A binder for this site on the THUMP domain of slr0064, a putative RNA methyltransferase from Synechocystis sp., faces a problem of mixed chemistry. A target helix exposes phenylalanine and leucine among polar and charged side chains, beside a largely polar loop. Covering nonpolar surface is generally favorable, but polar groups that lose their water need new partners.

Target sequence: LLYRINLWSRLIYRVLMPMATVKAFNAQDLYRSIKKIDWDEYFSPEQTLQINCTGKNPQLNHSHFTALQVKNAIVDQQRDRYQRRSSVDLEQPDIVINAHIHQNHCQLSLDS

Starting binder, a 63-residue minibinder: DTEREILNMLQAFLDYLRNYPDPDVEEAREAARDLRRRFRSPRSRRLIRRIEREIDEIERRQQ

Predicted complex (target, then binder):
Amino acid sequence: LLYRINLWSRLIYRVLMPMATVKAFNAQDLYRSIKKIDWDEYFSPEQTLQINCTGKNPQLNHSHFTALQVKNAIVDQQRDRYQRRSSVDLEQPDIVINAHIHQNHCQLSLDS
Amino acid sequence: DTEREILNMLQAFLDYLRNYPDPDVEEAREAARDLRRRFRSPRSRRLIRRIEREIDEIERRQQ
């Protein structure tokens, strides 16, 4: 029963687990804000990563660049602590982070 | 003002490439390719060409 319920949820509903909302006026601010989160609470450097960005504001108006800033902040924290980092995997990531830009904030969630 | 916002973002990307100590070249090229598809004005194209040249220089230094 549990397997049938979980599979059905993946086909019909997408699950997002909210993690944090941070200030994100521009790329530098976003980087600093993301780097303050303790990413060890969510995953490890041995797990692969994908960042999806949605939304925009005047200073964060290109989703690929925004995603790059989020990714860099996370992996720079890992390098500082462990001298190793998560690899990016765009096909079968272990961990997917959604970063939604709205006005001057970024809402982060775990995408299952 | 929309073009100004785009140009400011492109400049921010160029500044990132110049100041971040170890950029991932493959990620930077993918982002630059997307920029080139989306932003076609003469000013945007000029900045994107500078971005592409910066990526080329970074790749050469990392070899």
């Amino acid at each position: 029963l549990l397997y049938r319920i979980n599979l059905w949820s993946r086909l019909i509903y997408r699950v997002l687990m909210p993690m944090a909302t941070v200030k994100a006026f521009n790329a530098q601010d976003l980087y600093r804000s993301i780097k303050k989160i303790d990413w060890d609470e969510y995953f490890s450097p041995e797990q692969t990563l994908q960042i999806n960005c949605t939304g925009k504001n005047p200073q964060l108006n290109h989703s690929h660049f925004t995603a790059l800033q989020v990714k860099n902040a996370i992996v720079d924290q890992q390098r500082d602590r462990y001298q190793r980092r998560s690899s990016v995997d765009l096909e079968q990531p272990d961990i997917v982070i959604n970063a939604h830009i709205h006005q001057n904030h970024c809402q982060l969630s775990l995408d299952s | 003002d929309t073009e100004r916002e785009i140009l400011n973002m492109l400049q921010a990307f160029l500044d990132y490439l110049r100041n971040y100590p170890d950029p991932d070249v493959e990620e930077a090229r993918e982002a630059a390719r997307d920029l080139r598809r989306r932003f076609r004005s003469p000013r945007s194209r000029r900045l994107i060409r500078r971005i592409e040249r910066e990526i080329d220089e970074i790749e050469r230094r990392q070899q």

All structures and outcomes here are computed predictions, and none has been checked by experiment. Each mutant is made from the current lead, the best design so far, and compared with it. Substitutions are always in the binder.

## Mutant 1: F13Y

Q: What does F13Y, which adds a hydroxyl to a ring in helix 1, do to the starting design?

A: It is predicted to weaken binding. Binder F13 rests against target F65, whereas the tyrosine mutant cannot be placed reliably on the target. The hydroxyl may be poorly tolerated at this nonpolar contact.

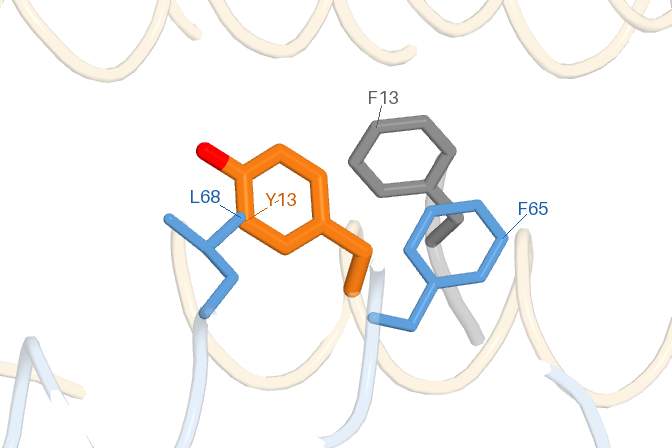
F13Y near target F65 and L68, with the old side chain gray, the new one orange and target residues blue. These views use one predicted model apiece and draw its polar contacts as dashes; the description keeps to bonds found in a majority of the models.

## Mutant 2: F39L

Q: How does F39L, in a binder loop, compare?

A: It ranks lower. Binder F39 only grazes target H62, and the mutant's position on the target is uncertain. So marginal a contact does not readily explain the loss.

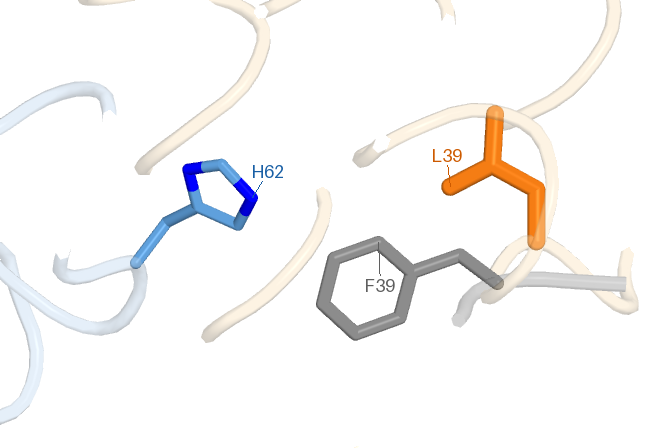
F39L beside target H62.

## Mutant 3: L35H

Q: What happens when L35H puts a polar ring in helix 2?

A: Predicted binding weakens. Binder L35 lies against target H62, and no dependable complex emerges with histidine. Its rigid ring may hold its polar atoms at unsuitable angles for pairing with that residue.

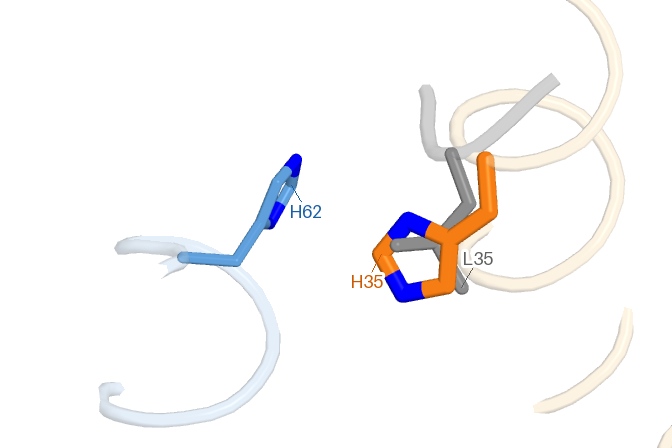
L35H next to target H62.

## Mutant 4: Y20L and R38N

Q: How do Y20L, in the loop after helix 1, and R38N, in helix 2, fare together?

A: The pair ranks lower. Binder Y20 contacts target N72 and D76 and hydrogen-bonds to the latter, while binder R38 just brushes target H62. The mutant has no trustworthy placement. Leucine cannot make the hydrogen bond, but either substitution could be responsible.

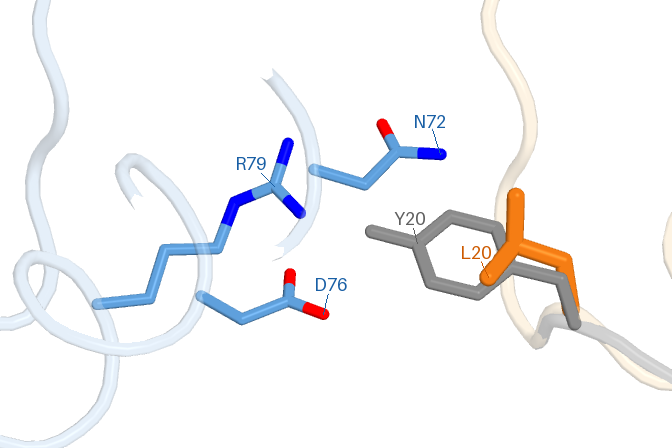
Y20L overlaid on the earlier design's pose, near target N72, D76 and R79.

## Mutant 5: Y20S and A31S

Q: What about serines in both the loop and helix 2, through Y20S and A31S?

A: Together they are predicted to weaken binding, and the binding mode is left unclear. Serine keeps a hydroxyl at position 20 but is probably too short to reach target D76. Binder A31 only skims target H62 and H64, though its replacement may also contribute.

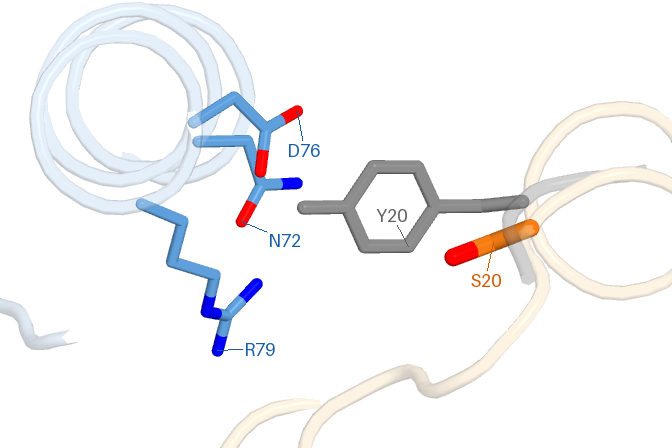
Y20S superimposed on the earlier pose, with target N72, D76 and R79.

## Mutant 6: F13V

Q: Where does F13V, a small branched side chain in helix 1, rank?

A: Lower than the current lead. The ring that meets target F65 is gone, and no reliable arrangement replaces the old one. Valine is nonpolar too, so reach or aromatic shape seems to matter.

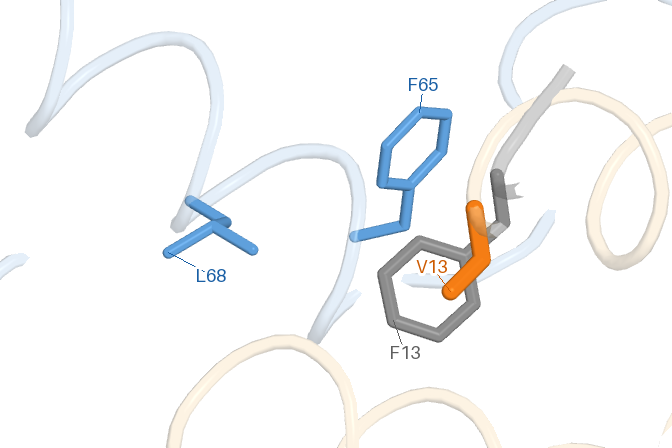
F13V laid over the earlier pose, beside target F65 and L68.

## Mutant 7: M9T and Y16W

Q: What follows from combining M9T and Y16W in helix 1?

A: The mutant ranks lower. Binder M9 spans target N61, H62 and F65, and binder Y16 also leans on that phenylalanine. Threonine may fall short or tryptophan may crowd the site, but the new complex is uncertain and the effects cannot be separated.

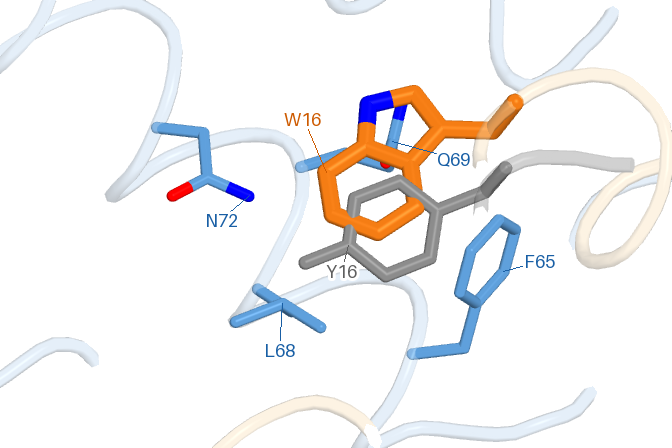
Y16W among target F65, L68, Q69 and N72.

## Mutant 8: L35F

Q: What does L35F, a nonpolar ring in helix 2, do?

A: It is predicted to strengthen binding, and this mutant becomes the current lead. Phenylalanine sits against target H62, as leucine does. The partner is unchanged, but a broad, flat face may cover the histidine better.

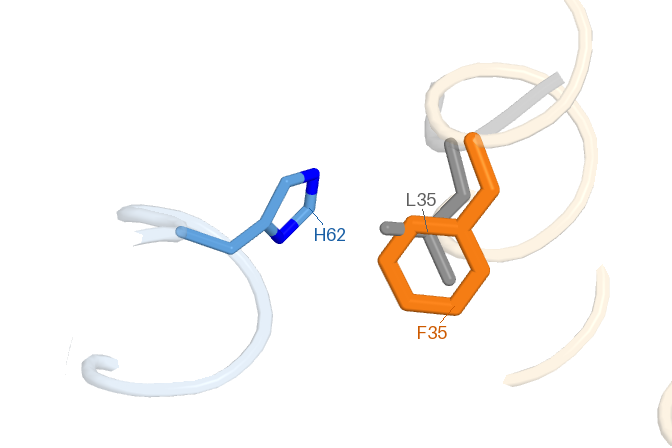
L35F alongside target H62.

## Mutant 9: D1Q and A31I

Q: How does the design respond to D1Q at the N-terminus plus A31I in helix 2?

A: It ranks far higher, and both substitutions are carried forward. Neither old residue has a steady target contact. Binder Q1 now touches and hydrogen-bonds to target N61, binder I31 fits against target H64 and L68, and binder Y16 also reaches that leucine. Fuller nonpolar packing and the new polar contact may both help, so neither substitution earns sole credit.

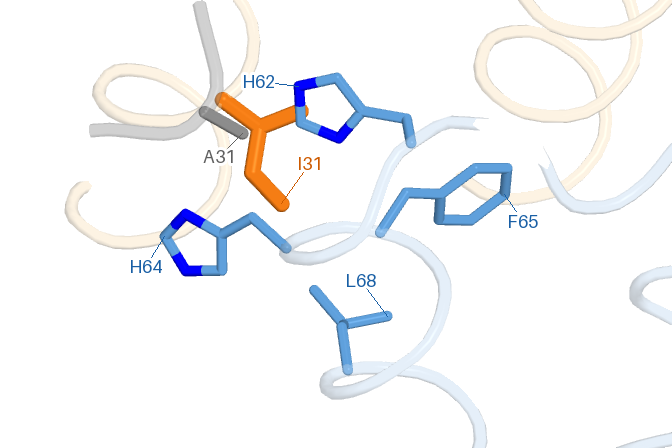
A31I facing target H62, H64, F65 and L68.

## Mutant 10: F13E

Q: What is the effect of F13E, a negative charge in helix 1?

A: Predicted binding weakens sharply. The aromatic contact with target F65 is removed, and the mutant finds no convincing fit. A carboxylate is costly to bury, and the tyrosine and valine results also suggest a need for a large, wholly nonpolar side chain.

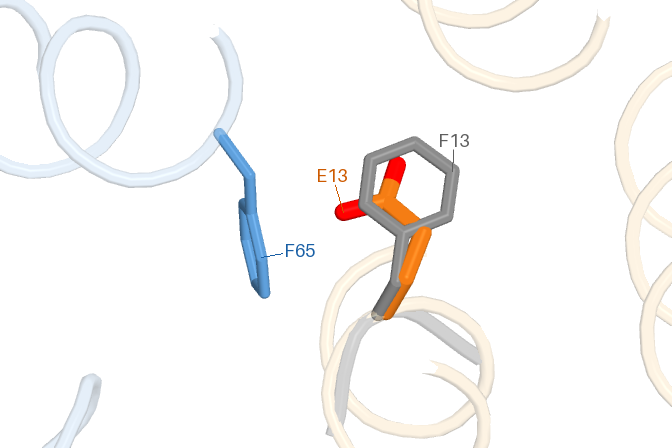
F13E overlaid on the earlier pose, next to target F65.

## Mutant 11: M9W

Q: How does M9W, which enlarges a helix 1 side chain, fare?

A: It ranks far lower. Tryptophan keeps methionine's partners, target N61, H62 and F65, and adds target Q59 and L60. Elsewhere, binder D34 gains packing against target H62, while binder E27 loses it against target L68. The bulky ring may shift the binder, so touching more residues need not mean fitting better.

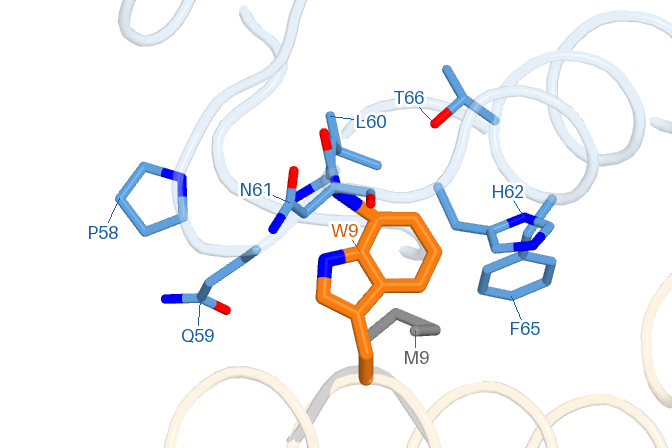
M9W with target Q59, L60, N61, H62 and F65 among its neighbors.

## Mutant 12: F35Q

Q: What happens when F35Q trades the helix 2 ring for an amide?

A: The mutant ranks higher and becomes the current lead. Glutamine keeps the contact with target H62 and adds a hydrogen bond to it. Binder E5 gains a backbone hydrogen bond to target N61, and binder I31 and D34 pick up target F65 and H64, respectively. A flexible amide may find a geometry that histidine, tried in the starting design, cannot.

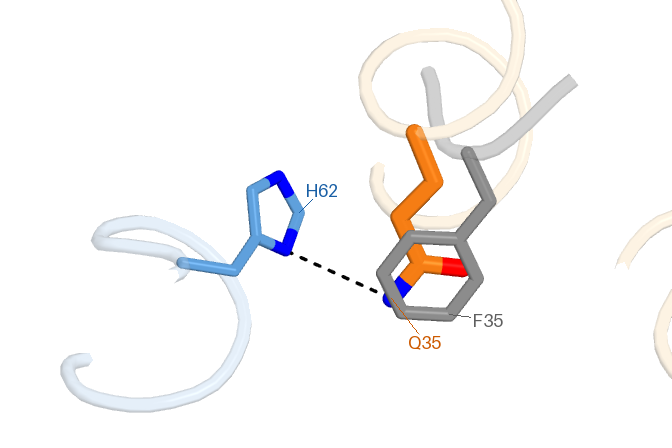
F35Q beside target H62.

## Mutant 13: E5W

Q: What does E5W, early in helix 1, change?

A: It is predicted to weaken binding. Tryptophan preserves glutamate's contact with target P58 and the backbone hydrogen bond to target N61, but binder Q1 stops resting on that asparagine. The substitution may disturb the neighboring N-terminus.

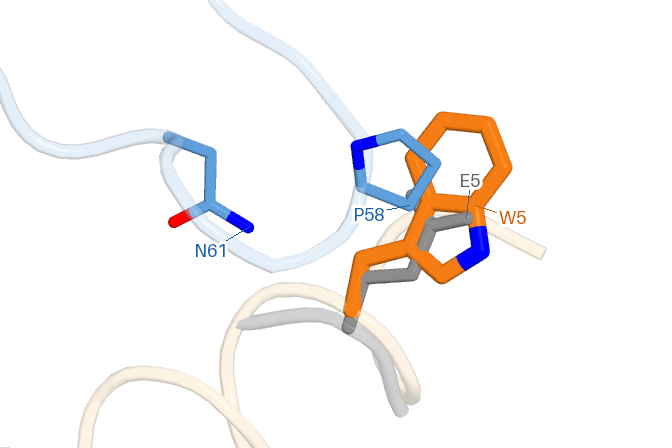
E5W near target P58 and N61.

## Mutant 14: Y20N

Q: Where does the loop substitution Y20N rank on its own?

A: Far lower. Tyrosine lies along target N72 and D76 and hydrogen-bonds to the aspartate, while the asparagine mutant cannot be positioned with confidence. Asparagine can donate a hydrogen bond too, so the ring's length and surface probably matter.

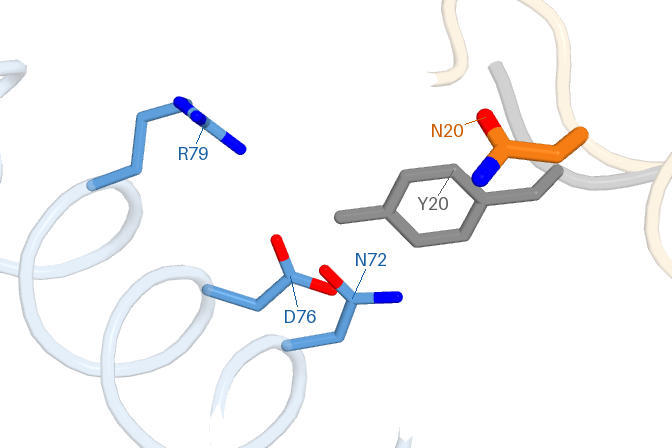
Y20N superimposed on the earlier pose, by target N72, D76 and R79.

## Mutant 15: E5L

Q: How does E5L, a medium-sized nonpolar side chain in helix 1, compare?

A: It ranks lower. Contact with target P58 and the backbone hydrogen bond to target N61 persist, but binder Q1 and Y16 lose their packing against target N61 and F65, respectively. With E5W, this suggests that the position prefers a polar or charged residue, although its own contacts do not show why.

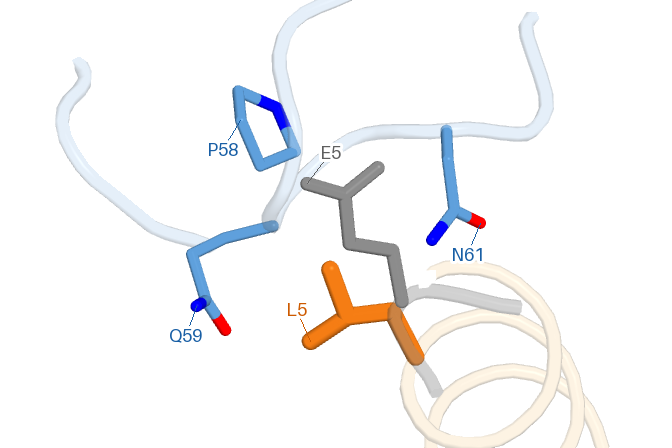
E5L next to target P58, Q59 and N61.

## Mutant 16: Q35M

Q: What comes of Q35M, which replaces the helix 2 amide with a thioether?

A: Binding is predicted to weaken greatly. Methionine still touches target H62 but lacks the hydrogen bond, and binder D34 shifts its packing from target H64 to H62. Since the side chains are similar in length, the lost bond is a likely cause.

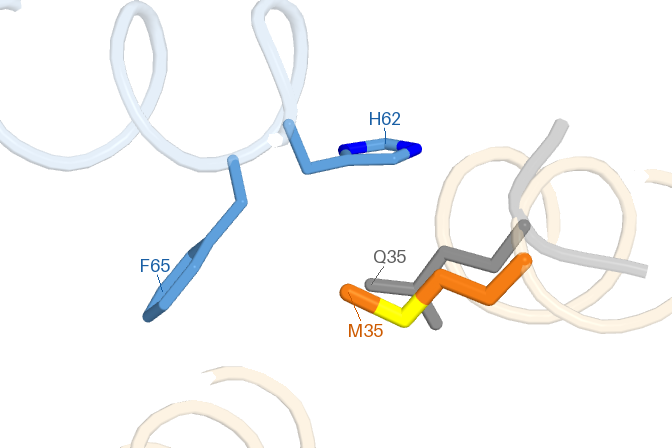
Q35M with target H62 and F65.

## Mutant 17: Y16P

Q: What does Y16P do within helix 1?

A: The mutant ranks far lower. Binder Y16 covers target F65 and L68, and with proline no credible complex is predicted. Proline removes both the ring and a backbone hydrogen-bond donor, so it may disrupt the helix as well as the contact.

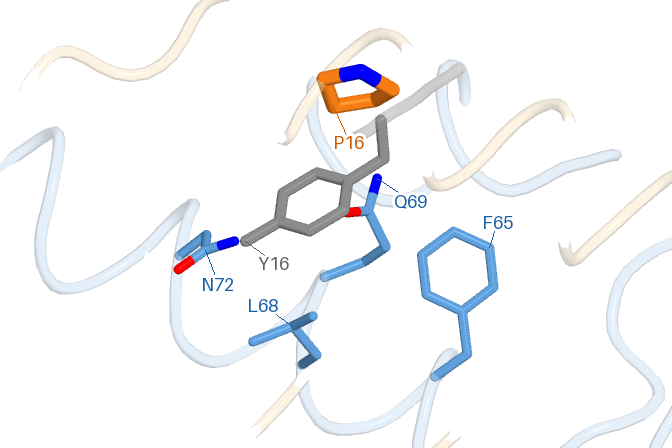
Y16P laid over the earlier pose, near target F65, L68, Q69 and N72.

## Mutant 18: M9S

Q: What is the result of M9S, a small polar residue in helix 1?

A: Predicted binding is much weaker. Where methionine nestles against target N61, H62 and F65, serine only grazes them and target Q59. Binder D34 gains packing against target H62, but binder Q35 loses its hydrogen bond there. Taken with M9W, this points to a space suited to an intermediate, flexible side chain.

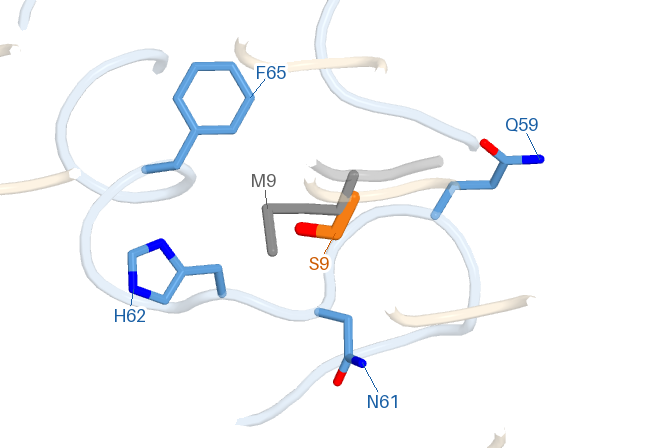
M9S amid target Q59, N61, H62 and F65.

## Mutant 19: F13Y and I31V

Q: How do F13Y in helix 1 and I31V in helix 2 fare together?

A: They rank far lower. In the current lead, binder F13 and I31 both meet target F65, and the isoleucine also reaches target H64 and L68. The mutant has no well-defined placement. F13Y alone is unfavorable in the starting design, but any cost of shortening isoleucine is not isolated.

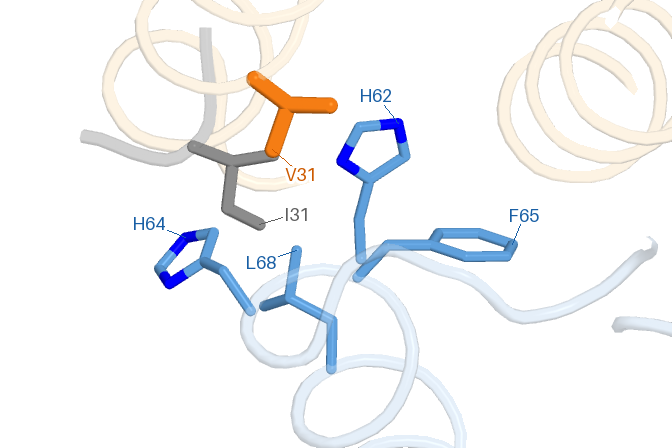
I31V facing target H62, H64, F65 and L68.

## What this target wants

The best design overall is mutant 12, which carries D1Q, A31I and L35Q relative to the start. It ranks far higher than the starting design, and its interface is predicted with confidence.

Final sequence: QTEREILNMLQAFLDYLRNYPDPDVEEAREIARDQRRRFRSPRSRRLIRRIEREIDEIERRQQ

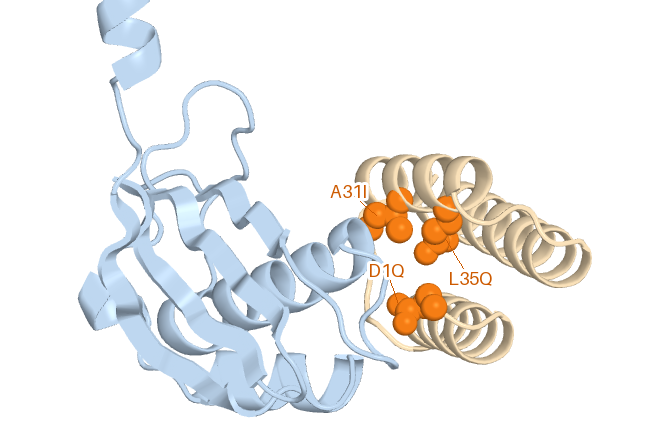
The final complex, with the target pale blue, the binder pale orange and the side chains changed by D1Q, A31I and L35Q as orange spheres.

The predictions favor a nonpolar cluster around target F65 and L68: flexible methionine at binder position 9, phenylalanine at 13, tyrosine at 16 and isoleucine at 31. The evidence is clearest at 9 and 13, since 31 is never changed alone and 16 is changed alone only to proline.

Around that cluster, they favor polar groups long enough to reach a partner, chiefly binder Y20 for target D76 and binder Q35 for target H62. Binder D34 and F39 also meet that histidine, binder Q1 and E5 engage the target loop around N61, and binder E27 forms a salt bridge with target K71.

The predictions disfavor shrinking binder position 13 or making it polar, much larger or smaller residues at 9, proline at 16, shorter side chains at 20, nonpolar replacements at 5, leucine at 39, and histidine or methionine at 35.